Q: One isoleucine, in a loop of the Paenibacillus chemotaxis protein CheW, meets three helices of a 65-residue minibinder.

The target, CheW, is: MQGTGQEQYVEFGIESEQYAIRIQDIHEIIKMQNITQIPNVMPYVKGVINLRGKIVPVISLRNLFQHDEKEYSKTTRIVVVHHQEDAVGIVVDRVNKVTTFSDIQLPPDCVGGISGSFFTGIGFTDSGLVGILKLDEVLVHE

The starting binder is: ESLVYRRFRELRRELKRGSSLKRVRRAFKKFANALGMPSVNEKDYSRGFIRFIYRILRTPEERRQ

In silico complex, binder last:
Amino acid sequence: MQGTGQEQYVEFGIESEQYAIRIQDIHEIIKMQNITQIPNVMPYVKGVINLRGKIVPVISLRNLFQHDEKEYSKTTRIVVVHHQEDAVGIVVDRVNKVTTFSDIQLPPDCVGGISGSFFTGIGFTDSGLVGILKLDEVLVHE
Amino acid sequence: ESLVYRRFRELRRELKRGSSLKRVRRAFKKFANALGMPSVNEKDYSRGFIRFIYRILRTPEERRQ
Repeated sequence: MQGTGQEQYVEFGIESEQYAIRIQDIHEIIKMQNITQIPNVMPYVKGVINLRGKIVPVISLRNLFQHDEKEYSKTTRIVVVHHQEDAVGIVVDRVNKVTTFSDIQLPPDCVGGISGSFFTGIGFTDSGLVGILKLDEVLVHE
Repeated sequence: ESLVYRRFRELRRELKRGSSLKRVRRAFKKFANALGMPSVNEKDYSRGFIRFIYRILRTPEERRQ
């Protein structure tokens, strides 16, 4: 038997909502830096960053989930994830903590007005619901 | 039309033609240079990784093609 009985997640926020990504899918979490804009991209694509000599595309979860644009703040972070050996940055309002979930349910068709297709599950905690992101759907949304 | 967008279209063309990895990397390097990132080493990138970056960055119109 390897490891603990529960996977670890990084929990982060957009507005008043909480989301999570498996820690094993996260390469690193960095502070905001200048994002080089690229013309004519999808609204949720913010551009690219130079991460130690690597071009990393950056997307906005706020835009993808149809929230209004918001100026970046001191708590804004870029969560850099692995996806099929590629790296993509996800802009989030804040990063909360590393956590586990003892109770994970299948996502309903809608979660707070957002398609359930963006989630692999819903984690339940003392402080509320946490949407566990489906990276395949989030990173390359059609 | 910006230089960045022109280099992006050239990269798209090489990917869609199925050009050699050498040609794809060259187009990707020119794109990186236009972005102001001349330190990017295109030899660190596979065709798959370059295609993935392209897929994320393509326009809504290009998504239908």

How do they fit together?

A: That residue is target I38, part of a hydrophobic surface with V48, I55 and P57, bordered by polar groups. The structures and binding outcomes here all come from computation, and none is measured. Every edit is to the binder, and each round is compared with the parent, the best design so far.

Q: Binder F52, in helix 3, rests against target H83, D86, V88 and V140. Is F52→Y a stronger binder, a weaker one, or no change?

A: A weaker binder, by prediction, with no reliable placement on the target. The added hydroxyl may be awkward to bury among those side chains.

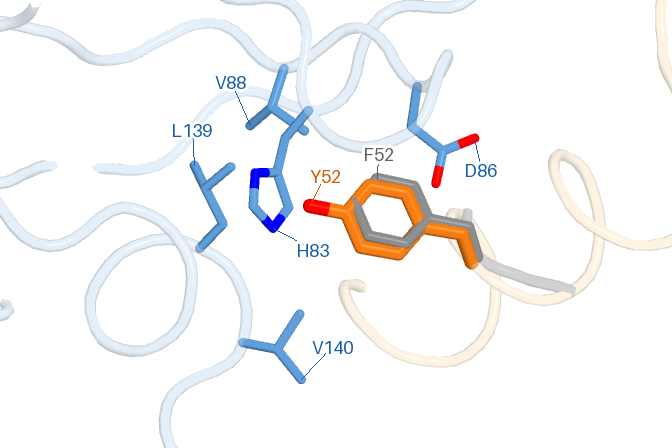
F52→Y near target H83, D86, V88 and V140, with the old side chain gray, the new one orange and target residues blue. Dashes in these pictures mark polar contacts in a single prediction; some don't hold up in repeat predictions, and the text doesn't count them.

Q: Binder loop residue R58 only grazes target M42. Does R58→E weaken the interaction?

A: No, the modelled interaction is essentially unaffected. Glutamate grazes M42 too, so positive charge seems unnecessary here. A tie leaves the parent in place.

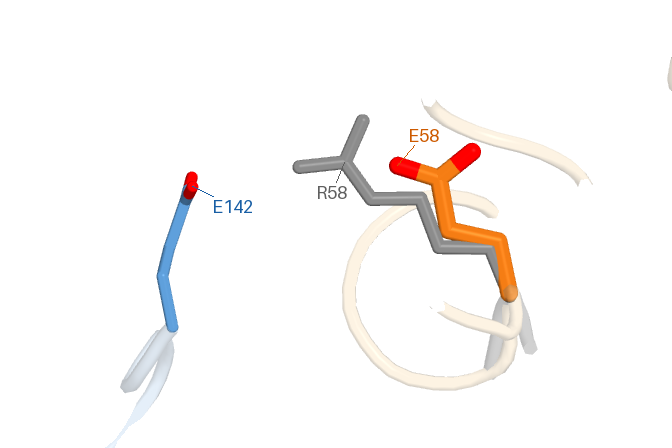
R58→E shown with target E142.

Q: R55, in binder helix 3, brushes target V140. Where does R55→K land relative to the parent?

A: On par in the predictions. Lysine settles more fully against V140, but one long, positive side chain probably serves much like the other.

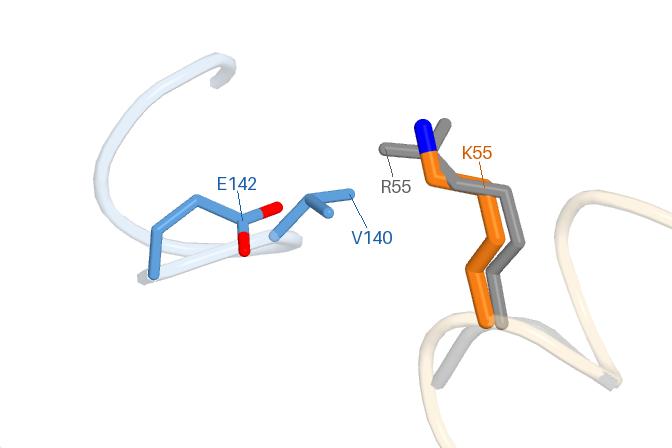
R55→K shown with target V140 and E142.

Q: Binder F31, in helix 2, lightly touches target I38, as binder R55 does target V140. If we make F31→I and R55→P, do we lose affinity?

A: Yes, predicted affinity falls, and the binding pose becomes uncertain. Proline may disrupt helix 3, and isoleucine may fill the phenylalanine's space poorly, but this round cannot separate the two.

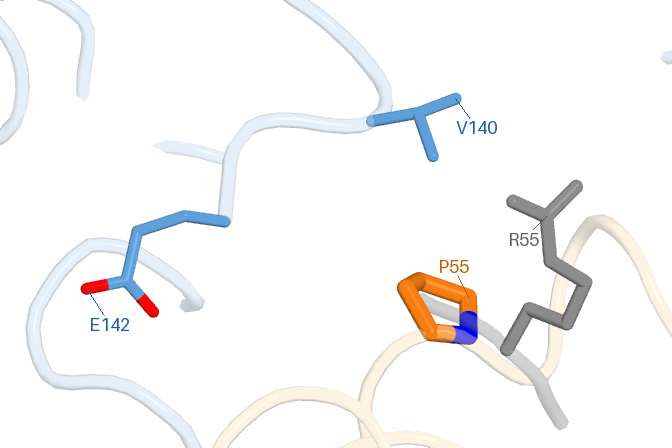
R55→P shown with target V140 and E142.

Q: L35, in binder helix 2, lies against target I38 and V48. I'm curious whether L35→Y holds the target more firmly than the parent does.

A: No, less firmly, as modelled, and no dependable complex emerges. A rigid tyrosine ring is perhaps too bulky for the space leucine occupies.

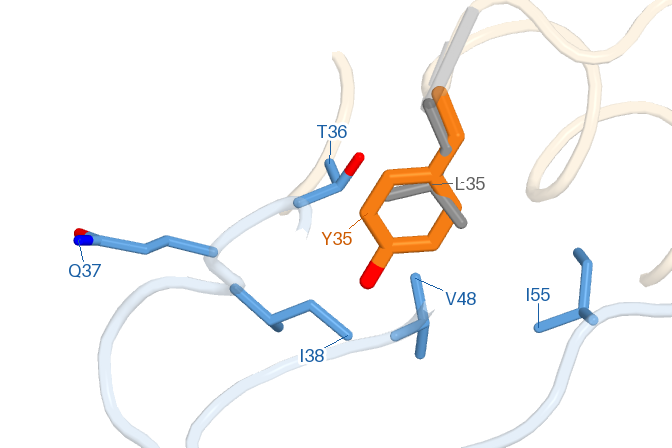
L35→Y among target T36, I38, V48 and I55.

Q: Y5, in binder helix 1, hardly reaches target P39 and N40. Which bin does Y5→R belong in: stronger, weaker or unchanged?

A: A far stronger binder in the predictions, and it becomes the parent. Arginine lies against target P39 and hydrogen-bonds to its backbone. Its long, flexible chain probably lets it bring a donor to the loop's carbonyl oxygen while packing on the proline ring. Elsewhere, binder F49 gains contact with target K54, and binder F52 with target L139.

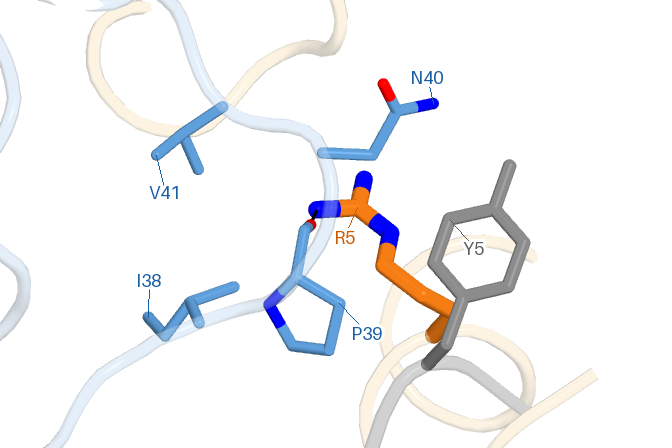
Y5→R beside target I38, P39, N40 and V41.

Q: In this parent, G48 in helix 3 just skims target D86. Does G48→S weaken the interaction?

A: No, the computed interaction is about the same. Serine skims target E85 and D86, while binder F49 leaves target K54. There seems to be room for a small side chain, but little for it to grip.

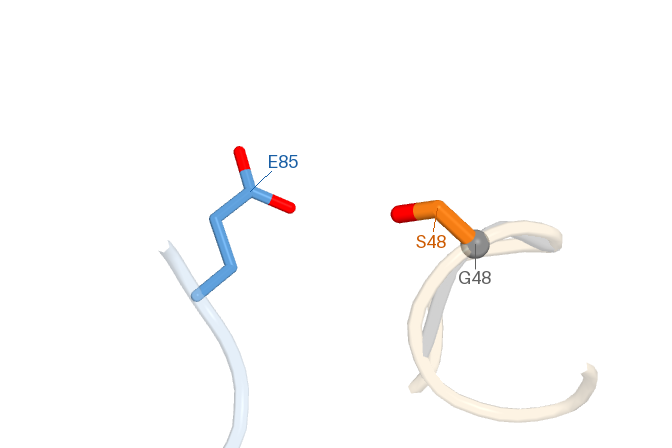
G48→S shown with target E85.

Q: Binder R13, in helix 1, has no lasting target contact. Binder R63, in helix 4, lies on target M42 and hydrogen-bonds to target Y44 and the H141 backbone. Where does R13→K with R63→L land?

A: Far below the parent in predicted binding. K13 still makes no steady contact, and L63 keeps the M42 packing but loses the hydrogen bonds. That loss is a plausible cause, though this pair alone cannot assign blame.

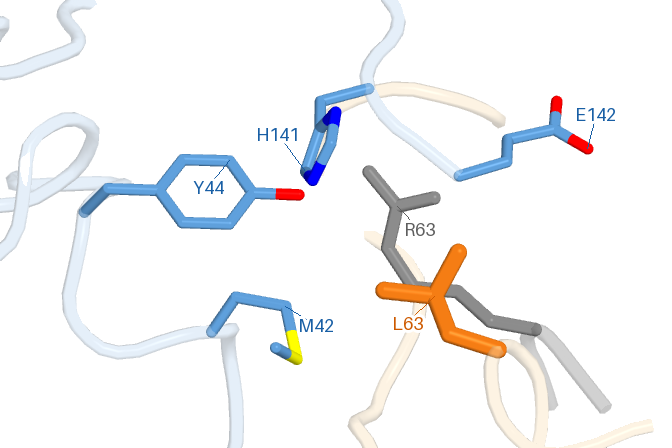
R63→L among target M42, Y44, H141 and E142.

Q: Binder R58 now sits at the fringe of target N40, V41 and M42. If we make R58→S, do we lose affinity?

A: Yes, affinity is expected to fall. Serine only brushes M42, and other contacts shift: binder T59 moves from target N40 to M42, and binder I56 from target V45 to V88. Binder F52 gains target H83, and binder F49 loses target K54. Since glutamate is tolerated in the earlier parent, the short serine may be changing how the loop sits, with charge mattering little.

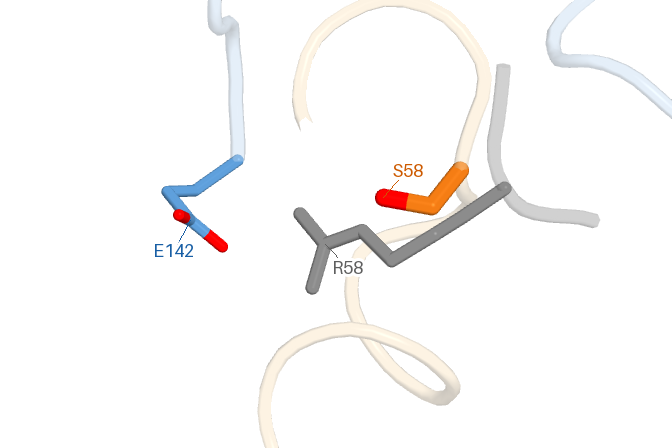
R58→S shown with target E142.

Q: Binder loop residue V40 leans on target I55, and binder R63 engages target M42, Y44 and H141. Do V40→T and R63→F leave the target bound more firmly?

A: No, much less firmly, by prediction. T40 loses steady contact, and F63 rests on M42 without the hydrogen bonds. Binder P60 picks up target V41, while binder F52 loses target L139. Threonine adds polarity at a hydrophobic contact and phenylalanine lacks side-chain donors, so either could contribute.

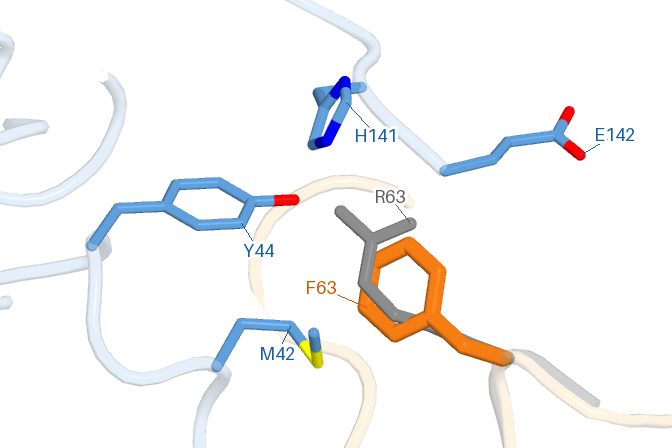
R63→F among target M42, Y44, H141 and E142.

Q: Binder P60, in helix 4, sits against target M42, and binder R58 skirts that same target loop. Sort R58→Y with P60→W: stronger, weaker or no change?

A: A much weaker predicted binder, with no trustworthy pose from which to read contacts. Two large rings might crowd this corner, or losing proline might reshape the start of helix 4.

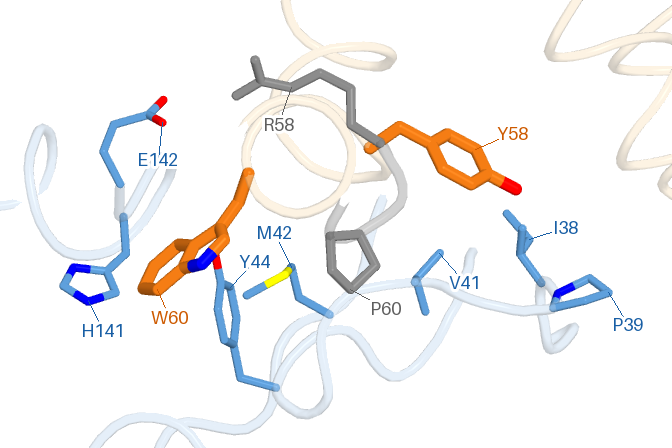
P60→W and R58→Y laid onto the parent's pose, near target V41, M42, Y44 and E142.

Q: Does R63→L alone weaken the interaction, given that arginine's contacts with target M42, Y44 and H141?

A: Yes, it greatly weakens the modelled interaction, with no need for R13→K. Leucine still touches M42, and binder R5 adds contact with target I38, but the bonds to Y44 and the H141 backbone are gone. Hydrophobic packing apparently cannot replace arginine's polar tip here.

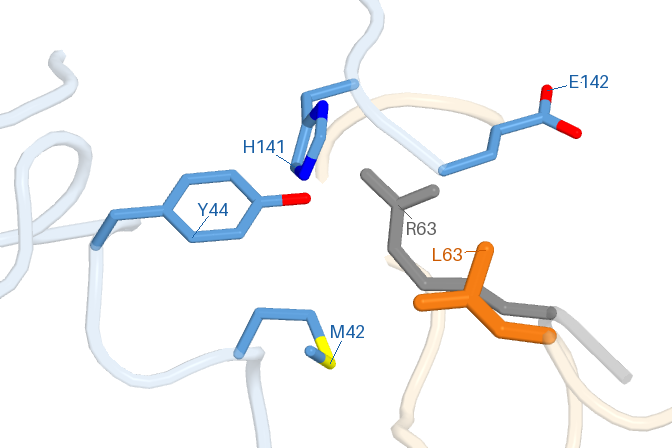
R63→L shown with target M42, Y44, H141 and E142.

Q: Binder loop residue S39 hydrogen-bonds to target N50. Where does S39→E land relative to the parent?

A: Level with it, as computed. Glutamate keeps the bond, while binder M37 loses target V48 and I49, and binder F49 loses target K54. The asparagine's amide seems to accept either a hydroxyl or a carboxylate as its partner.

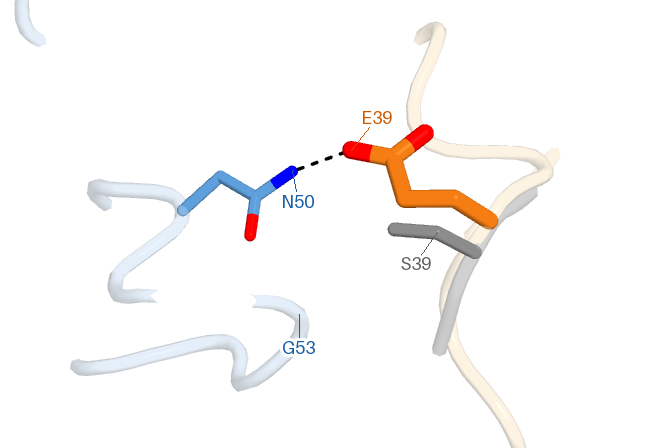
S39→E beside target N50 and G53.

Q: Binder L35 contacts target I38 and V48, and binder F52 contacts target D86, V88, L139 and V140. If we make L35→P and F52→L, do we lose affinity?

A: No, predicted affinity is kept. P35 has no stable contact, and L52 meets target H83 and V88. Binder M37 leaves target I49, N50 and I55 for I38, while binder P38 settles on target T36 and V48. This repacking of the loop may make up for the missing L35.

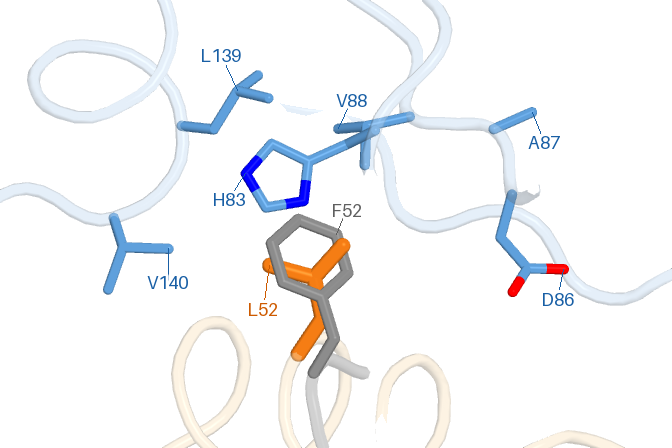
F52→L among target H83, D86, V88, L139 and V140.

Q: Binder loop residue Y45 hydrogen-bonds to the backbone of target I55. I wonder whether Y45→W holds the target more firmly.

A: No, about as firmly, in the predictions. Tryptophan finds no steady contact, binder V40 loses target I55, and binder F52 loses target L139. The contacts don't explain why those losses cost so little.

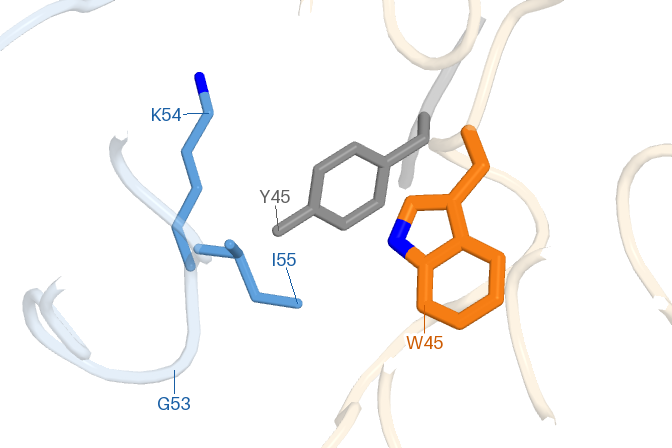
Y45→W beside target G53, K54 and I55.

Q: The parent still has F52 against target D86, V88, L139 and V140. Is F52→V stronger, weaker or no change?

A: No change is predicted. Valine keeps only D86, but binder I56 picks up target V88, and binder F49 trades target K54 for E85. Neighbours seem able to compensate for a smaller nonpolar side chain.

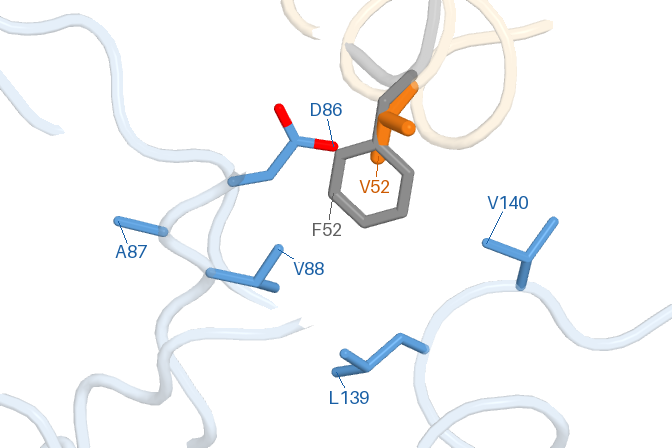
F52→V among target D86, V88, L139 and V140.

Q: Binder loop residue T59 rests on target N40. Does T59→Y weaken the interaction?

A: Yes, the computed interaction is far weaker. Tyrosine still touches N40, and binder P60 gains target V41. However, binder V4 loses its packing on target P39, binder R5 loses its bond to that backbone, and binder F49 leaves target K54. The larger ring may ease the target loop away from helix 1.

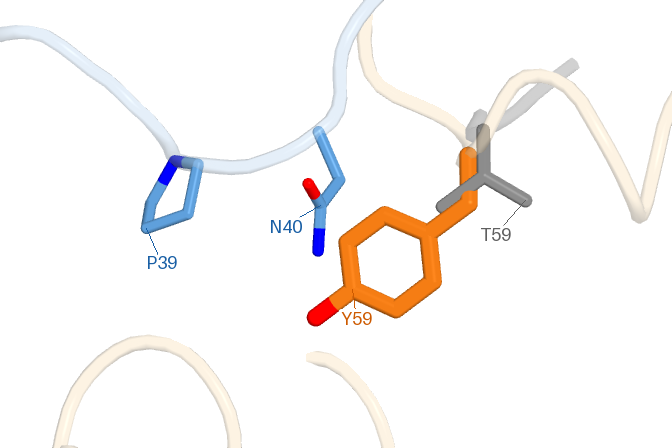
T59→Y beside target P39 and N40.

Q: Binder F8, in helix 1, has no consistent target contact, and binder S39 bonds to target N50. Where does F8→L with S39→D land?

A: Far above the parent in predicted binding, so both edits carry forward. L8 brushes target I38, and D39 keeps the N50 bond. Binder F31 now presses on I38, binder Y45 adds a bond to the target G53 backbone, and binder P60 reaches target N40. Binder L35 gives up I38, and binder M37 gives up target V48 and I49. Leucine may let the helices settle differently, and the short aspartate may steady the loop, but neither edit is tested alone.

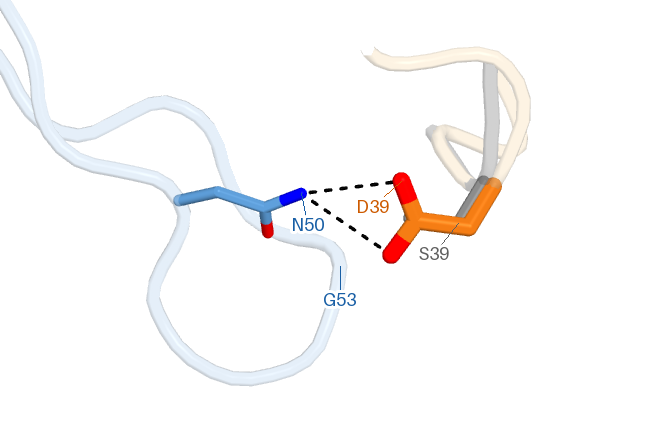
S39→D beside target N50 and G53.

Q: In this parent, F31 in helix 2 covers target I38 and I55. If we make F31→D, do we lose affinity?

A: Yes, predicted affinity falls sharply, and the binder cannot be placed with confidence. The likely reason is that aspartate removes a broad hydrophobic surface and puts a charge against isoleucines that cannot pair with it.

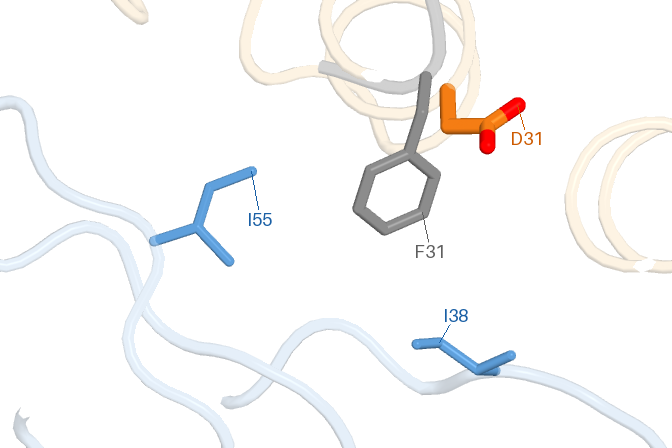
F31→D shown with target I38 and I55.

Q: Which design ranks highest overall?

A: The one carrying Y5→R, F8→L and S39→D. It is predicted to bind far better than the start, with a confidently modelled interface.

Its sequence is: ESLVRRRLRELRRELKRGSSLKRVRRAFKKFANALGMPDVNEKDYSRGFIRFIYRILRTPEERRQ

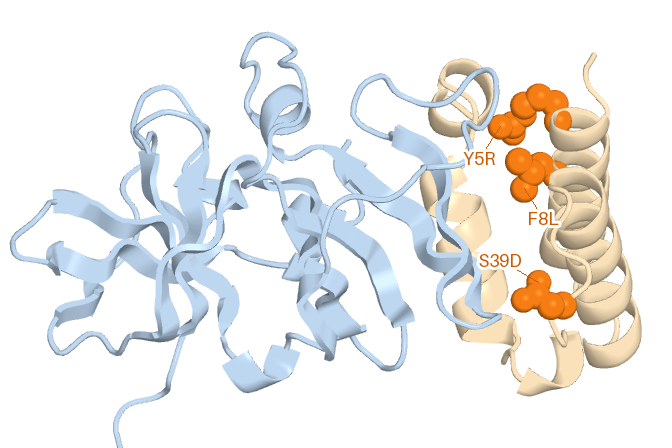
The whole final complex, with the target pale blue, the binder pale orange and side chains that differ from the start as orange spheres.

Q: What does this target want from a binder?

A: The predictions favor a hydrophobic centre with polar anchors around it. Binder V4, F28, F31, M37, V40 and L57 cover target I38 and I55, while binder I53 and I56 cover target P57. The clearest anchors are arginines: binder R5 for the target P39 backbone, and binder R63 for target Y44, the H141 backbone and a salt bridge to E142. Binder L8 and D39 are favored as a pair, with position 39 supplying a hydrogen-bond partner for target N50.

They tolerate smaller nonpolar residues at binder position 52, tryptophan at 45, serine at 48 and lysine at 55. They disfavor tyrosine at 35, 52 or 59, serine at 58, aspartate at 31, and a purely hydrophobic side chain at 63.